# Nanobody design against a 4'-phosphopantetheinyl transferase superfamily protein from Cyclobacteriaceae

Target sequence: MKSFIGTDIESIERFQRLWTKKPHLLEKLFFSSELEKAKSSNHSAKHLTGLWCAKEAVLKAFAPVLELEVTLIEITKNPKGYPEAIIHHSEISSINYHLSISISHTGEMATATALVQILR

Starting nanobody, numbered sequentially along the chain: QVQLQESGGGLVQAGGSLRLSCAASGNISSSATMGWYRQAPGKERELVAGIVEGDRTFYADSVKGRFTISRDNAKNTVYLQMNSLKPEDTAVYYCAVRDYYGGTSVLTYPYWGQGTQVTVSS

A model of the two together, with the target as the first chain:
Amino acid sequence: MKSFIGTDIESIERFQRLWTKKPHLLEKLFFSSELEKAKSSNHSAKHLTGLWCAKEAVLKAFAPVLELEVTLIEITKNPKGYPEAIIHHSEISSINYHLSISISHTGEMATATALVQILR
Amino acid sequence: QVQLQESGGGLVQAGGSLRLSCAASGNISSSATMGWYRQAPGKERELVAGIVEGDRTFYADSVKGRFTISRDNAKNTVYLQMNSLKPEDTAVYYCAVRDYYGGTSVLTYPYWGQGTQVTVSS
Repeated sequence: MKSFIGTDIESIERFQRLWTKKPHLLEKLFFSSELEKAKSSNHSAKHLTGLWCAKEAVLKAFAPVLELEVTLIEITKNPKGYPEAIIHHSEISSINYHLSISISHTGEMATATALVQILR
Repeated sequence: QVQLQESGGGLVQAGGSLRLSCAASGNISSSATMGWYRQAPGKERELVAGIVEGDRTFYADSVKGRFTISRDNAKNTVYLQMNSLKPEDTAVYYCAVRDYYGGTSVLTYPYWGQGTQVTVSS
């Protein structure tokens, strides 16, 4: 079993500007399920920044194994409220893996970590 | 319930082109993921191309630059334009849809068509 880790950190202000000034770009970066969840949250830009960090963390964690496209990574939640991902890639089903994701925020920044464990 | 019907397969010479169509019956969300898979004799089924909401697409390396997936949501139809066909592209091509039922959180298994044969002669 090999394990790979990815992390990302991002300013919430960047996504606040996109949310306010360029909402059509958000539709190109996020899935409608992700945007609907953010719209229902208390702080939409904070929520989206966390999701973006998660996509980037997943992309980085997978980089030794598969070259992913960040906009084709869909962040979801399991019933216990933890983040998971649906990865849209031609080779993803040929890989036996476990993926773990964690997202954290301050008032100004969001960060995420992804752990990929490749199983034989 | 969703039913998928492929068409457009056939015999073509290497270098030629074919356009596959997959008509879906039933209610399919515009957010559904649709794709084309293929299976050659003695091989595992492999994803060829996929399209997600917002018309974002992804392809197997072996078909990039030659194949183009698209869809027409008004017709509930997904297409695969196959150009510069090679004998290695010979397979049964299947349409698949991953969708959600209305209401909450129910993920359905992918729906599959019956397949259409593509044969590329040298």

Every structure and binding outcome described here is a computational prediction, not a measurement.

## Trial 1: V52M

V52M is predicted to be strongly unfavorable for binding. In the baseline, the binder's CDR2 residue Val52 nestles against target Phe31 and His88. With methionine, no reliable complex is modelled, suggesting that this spot has little room for a longer side chain.

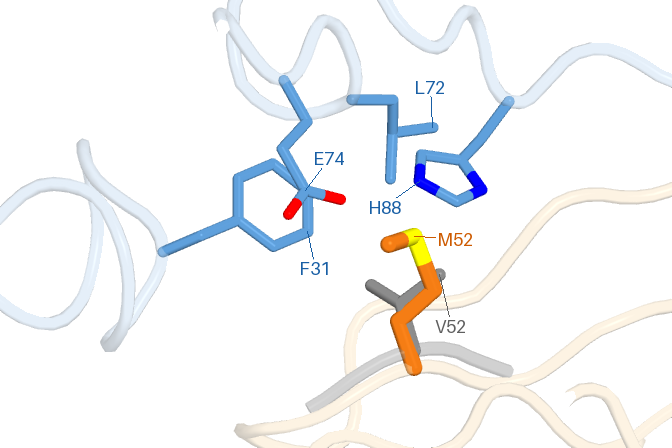
V52M overlaid on the baseline pose, with the old side chain gray, the new one orange and target Phe31, Leu72, Glu74 and His88 blue. Throughout, dashed lines are the polar contacts of just the one model drawn; the text goes by what most predictions agree on, which may be fewer bonds.

## Trial 2: R98N

Against the baseline, R98N ranks far lower for predicted binding. Binder Arg98, in CDR3, only grazes target Ile86 and His88, yet the shorter, neutral asparagine leaves no dependable pose. These light contacts do not explain so large a loss.

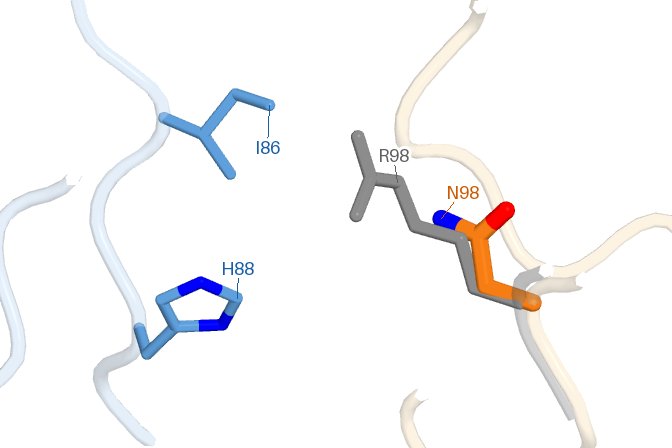
R98N overlaid on the baseline pose, near target Ile86 and His88.

## Trial 3: R56W

With R56W, interaction with the target is expected to be heavily disfavored. Binder Arg56, in CDR2, lies against target Phe31 and hydrogen-bonds to the backbone of Thr71. The variant has no convincing pose, perhaps because rigid tryptophan cannot reproduce arginine's flexible, polar reach.

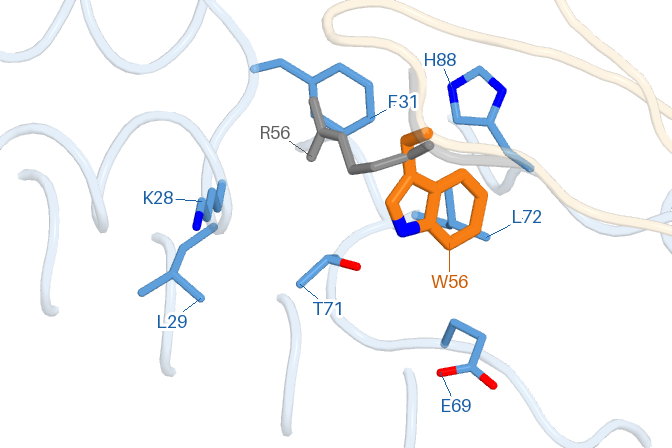
R56W overlaid on the baseline pose, with target residues including Phe31, Thr71 and Leu72.

## Trial 4: Y59F

The predicted effect of Y59F on binding is neutral, and the baseline stands. Binder Tyr59, in CDR2, brushes target Ser90, while Phe59 makes a backbone hydrogen bond to it. Such a bond needs no particular side chain, so the tyrosine hydroxyl seems dispensable.

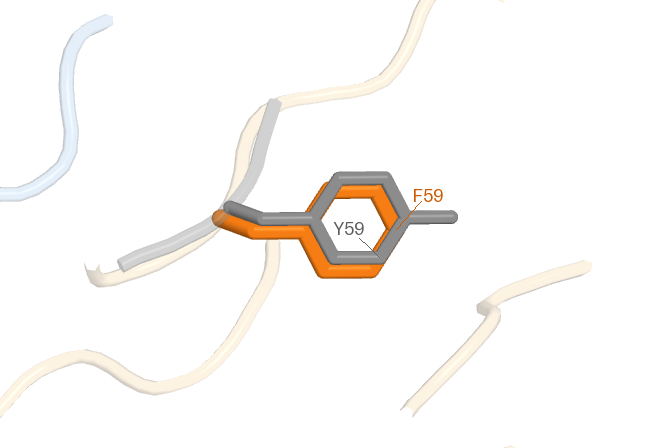
Close-up of Y59F on the binder.

## Trial 5: F58N

F58N ranks well below the baseline for predicted binding. The binder's Phe58 ring, in CDR2, rests on target Leu72, His88 and His89. Small, polar asparagine probably cannot cover that surface, and no reliable pose emerges.

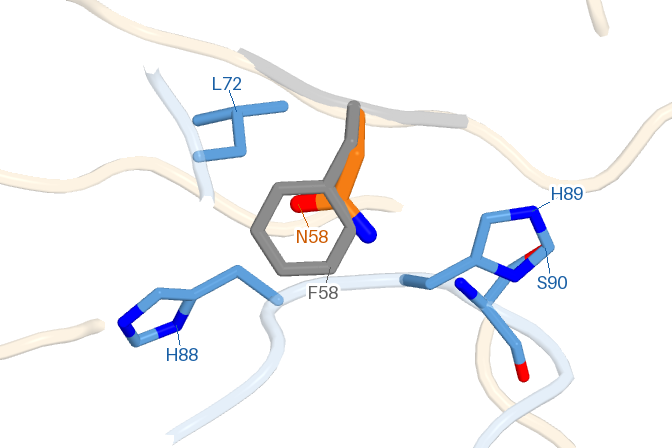
F58N overlaid on the baseline pose, near target Leu72, His88, His89 and Ser90.

## Trial 6: T33H

T33H is expected to favor interaction with the target, and it becomes the baseline. In CDR1, binder Thr33 only skims target His88, whereas His33 sits against both Phe31 and His88. The larger, flat ring plausibly fills space that threonine leaves open. Binder Leu107 also gains contact with target Ile92.

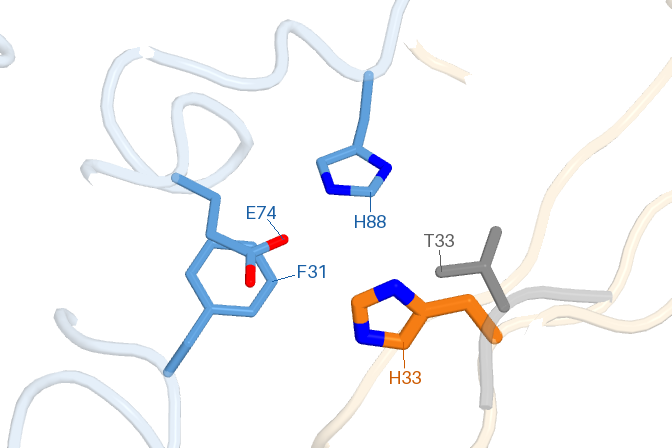
T33H beside target Phe31, Glu74 and His88.

## Trial 7: E53D and S105M

Together, E53D and S105M are predicted to be very unfavorable for binding. Binder Glu53, in CDR2, contacts target Phe31 and Ser32, hydrogen-bonding to the serine's side chain and backbone. Binder Ser105, in CDR3, touches target Glu84. No trustworthy pose remains. Aspartate may fall short of Ser32, or methionine may suit the acidic neighbor poorly, but the effects cannot be separated.

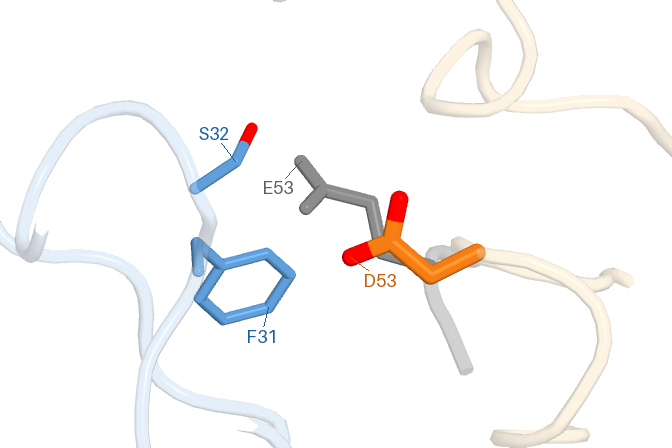
E53D overlaid on the baseline pose, near target Phe31 and Ser32.

## Trial 8: R56I and L107W

Compared with the baseline, the R56I and L107W variant ranks far lower for predicted binding. Isoleucine lacks the side-chain donors with which binder Arg56 can bond to the target's Thr71 backbone. Tryptophan may crowd the spot where binder Leu107, in CDR3, meets target Ile86, His88 and Ile92. Either could account for the absence of a reliable pose.

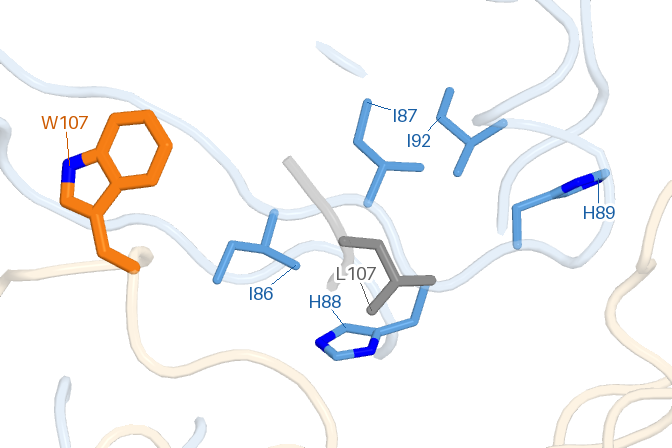
L107W overlaid on the baseline pose, with target residues including Ile86, His88 and Ile92.

## Trial 9: Y100R

Under Y100R, binding is predicted to improve, and the mutation joins the baseline. Binder Tyr100, in CDR3, makes only glancing contact with target Ser33. Arg100 instead hydrogen-bonds to target Ser32 and forms a salt bridge with Glu36. A long, positive side chain appears well matched to this polar, acidic helix.

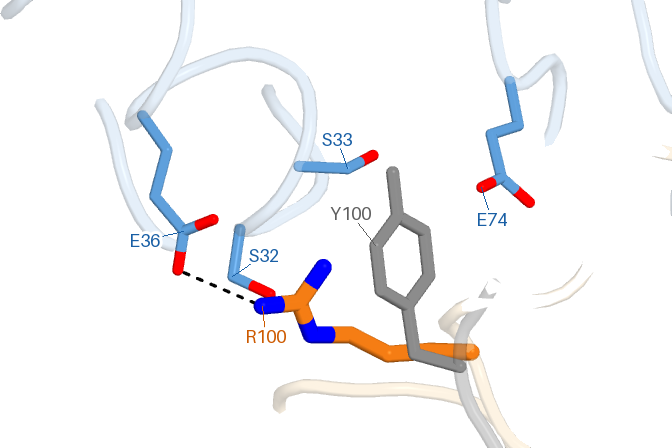
Y100R beside target Ser32, Ser33, Glu36 and Glu74.

## Trial 10: S105G and V106I

The computed effect of S105G with V106I on binding is unfavorable. In CDR3, binder Ser105 rests against target Glu84, and Val106 lightly touches target Ile86 and Tyr97. Neither replacement keeps a stable contact. Glycine's flexibility or isoleucine's extra bulk could unsettle the loop.

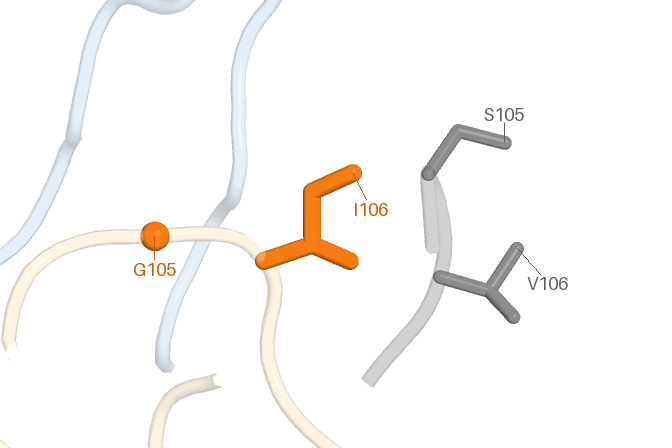
S105G and V106I, with the previous binder overlaid on the new pose.

## Trial 11: T104G

T104G falls far below the baseline in predicted binding. Binder Thr104, in CDR3, grazes target Thr76 and Ile86, while Gly104 grazes Ser33 in a shifted pose. Binder Arg56 gains contact with target Leu72, and Arg100 pairs with target Glu74. However, binder His33 leaves target Phe31, Arg56 loses a bond to the Phe30 backbone, and Ser105 leaves Glu84. Threonine may matter mainly for holding the loop's shape.

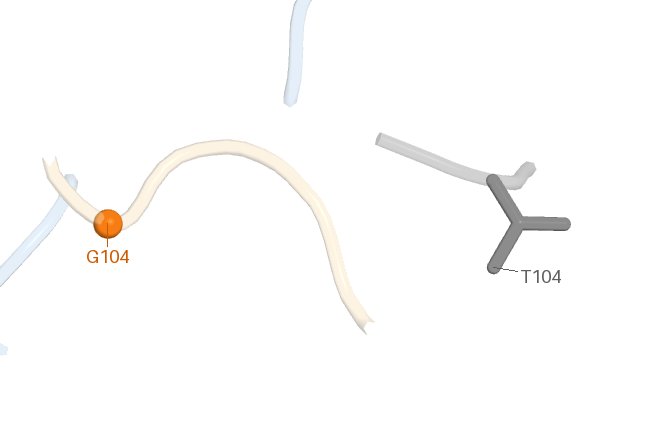
T104G, with the previous binder overlaid on the new pose.

## Trial 12: V106S

With V106S, interaction is predicted to be strongly disfavored. Serine loses binder Val106's light contact with target Ile86 and Tyr97. Binder His33, Ser105 and Leu107 also part from target Phe31, Glu84 and His88, respectively. The spread of these losses suggests that valine helps position CDR3.

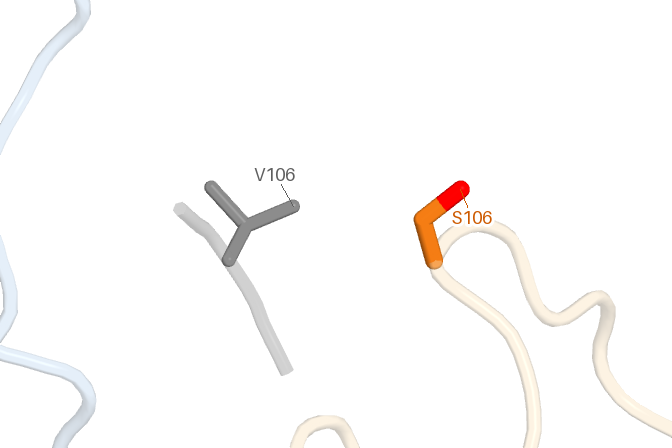
V106S, with the previous binder overlaid on the new pose.

## Trial 13: R56I

R56I alone is predicted to be highly unfavorable for binding. In this baseline, binder Arg56 hydrogen-bonds to the backbone of target Phe30 and Thr71. Isoleucine, like tryptophan, yields no dependable pose, which points to a need for arginine's reach and hydrogen-bond donors. This mutation could by itself explain trial 8.

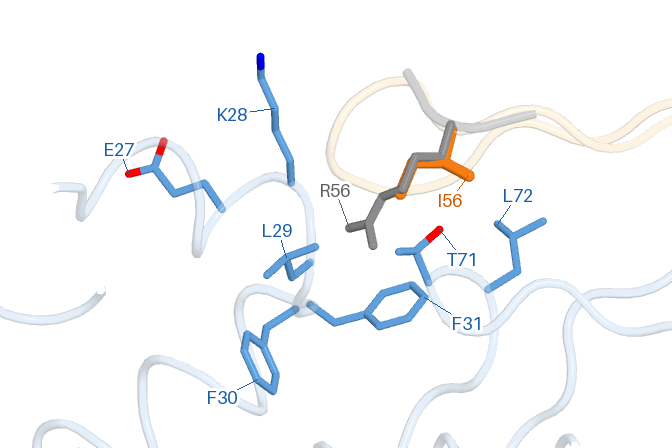
R56I overlaid on the baseline pose, with target residues including Lys28, Phe30, Phe31 and Thr71.

## Trial 14: R98G

Set against the baseline, R98G ranks much lower for predicted binding. Binder Arg98 now forms a salt bridge with target Glu74, whereas glycine holds no lasting contact. Binder Arg100 picks up Glu74 and Arg56 meets target Leu72, but His33 loses target Phe31 and Arg56 its Phe30 backbone bond. Taken with R98N, this suggests that arginine's length and charge help organize the interface.

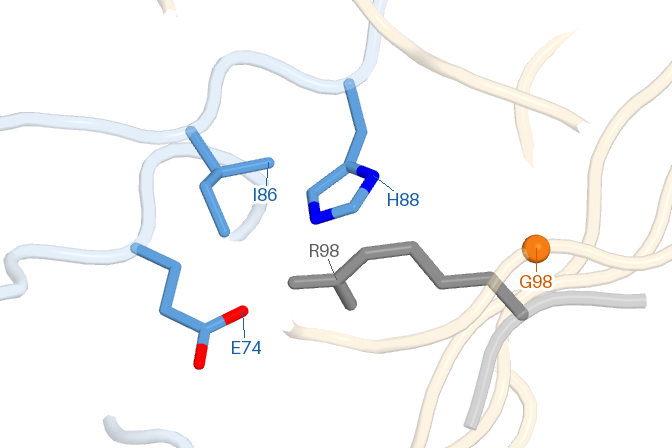
R98G near target Glu74, Ile86 and His88.

## Trial 15: G54R and S105N

G54R with S105N is expected to favor binding, and both enter the baseline. Binder Gly54, in CDR2, has no persistent contact, while Arg54 lies along target Glu27 and forms a salt bridge with it. Binder Asn105 keeps serine's contact with target Glu84 and adds a hydrogen bond. Binder Tyr101 also settles against target Glu36. Both mutations give a glutamate a complementary partner, though neither can be credited alone.

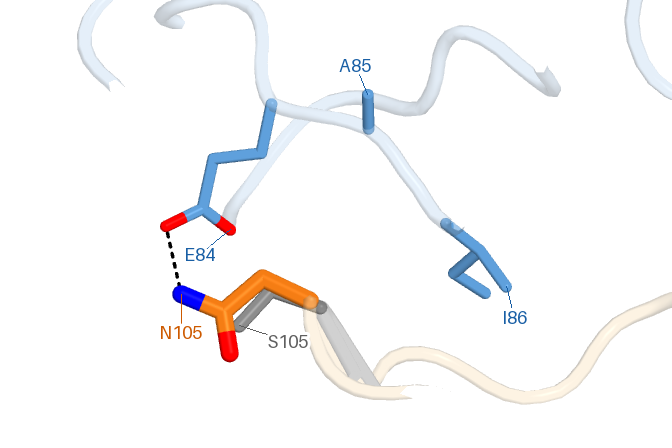
S105N beside target Glu84, Ala85 and Ile86.

## Trial 16: L107T

The prediction for L107T is a large loss in binding. Binder Leu107 fits against target Ile86, His88 and Ile92, but the shorter, more polar threonine keeps no stable contact. Binder Arg100 also loses its salt bridge to target Glu36, and Tyr101 loses its Ser33 contact and Glu36 hydrogen bond. Leucine likely anchors the wider loop.

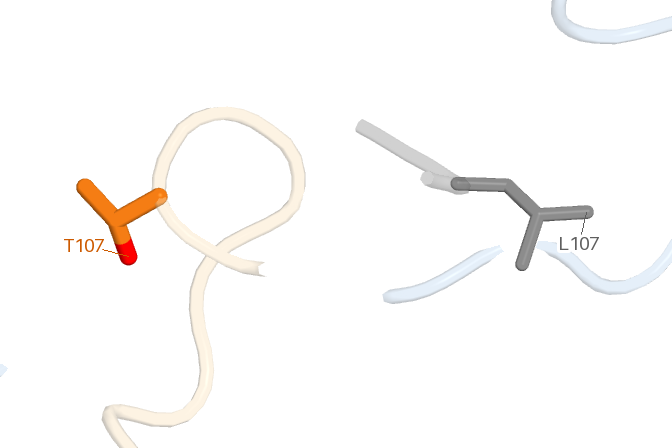
L107T, with the previous binder overlaid on the new pose.

## Trial 17: Y101T and L107M

The Y101T and L107M variant ranks far beneath the baseline for predicted binding. Binder Tyr101, in CDR3, leans on target Ser33 and Glu36 and hydrogen-bonds to the latter, while threonine holds neither. Binder Met107 keeps only Ile92 of leucine's target partners. Binder Arg54 gains a bond to the target's Glu27 backbone, but Arg56 loses one to the Lys28 backbone, and Arg100 releases Ser32 and Glu36. Both mutations shed contacts, so either may contribute.

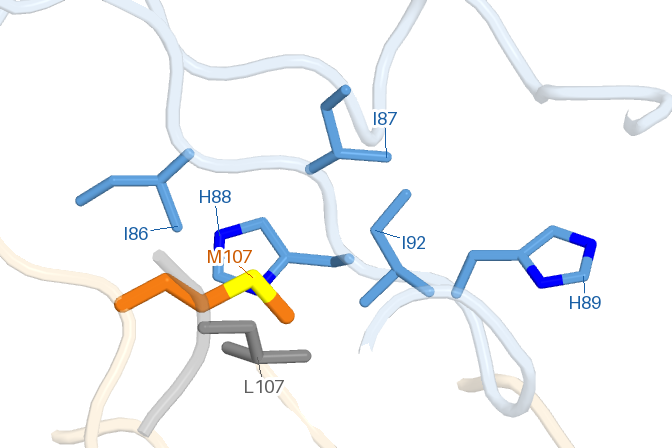
L107M with target residues including Ile86, His88 and Ile92.

## Final design and what the target wants

The best design comes from trial 15 and carries T33H, G54R, Y100R and S105N. It has a confidently modelled interface and is predicted to bind far better than the starting nanobody.

Final sequence: QVQLQESGGGLVQAGGSLRLSCAASGNISSSAHMGWYRQAPGKERELVAGIVERDRTFYADSVKGRFTISRDNAKNTVYLQMNSLKPEDTAVYYCAVRDRYGGTNVLTYPYWGQGTQVTVSS

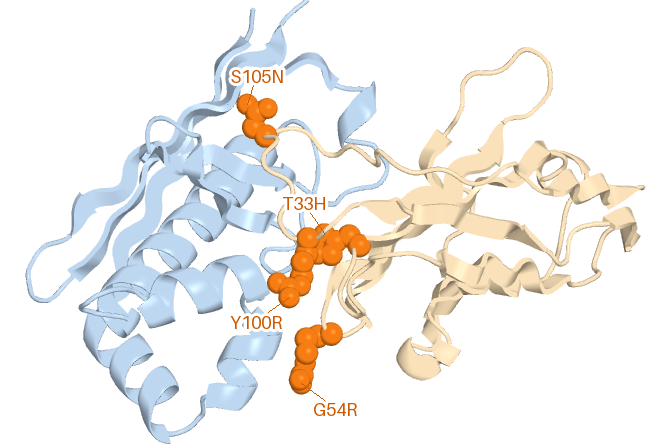
The final complex, with the target pale blue, the binder pale orange and the side chains that differ from the start as orange spheres.

The predictions favor a closely fitted core around target Phe31, Leu72, His88 and Ile92. On the binder, this means a ring at His33, compact Val52, aromatic Phe58 and hydrophobic Leu107, with framework Leu47 resting on target Ser90.

Around that core, they favor positive or hydrogen-bonding side chains facing the target's glutamates: binder Arg54 for Glu27, Arg100 and Tyr101 for Glu36, Asn105 for Glu84, and Arg98 near Glu74. Binder Glu53 bonds to target Ser32, and Arg56 to the target backbone at Lys28, Phe30 and Thr71.

The models argue against lengthening binder Val52, swapping Phe58 or Leu107 for small polar residues, and replacing Arg56 or Arg98. They also discourage trimming Thr104 or Val106, whose light contacts appear to understate their role in shaping CDR3.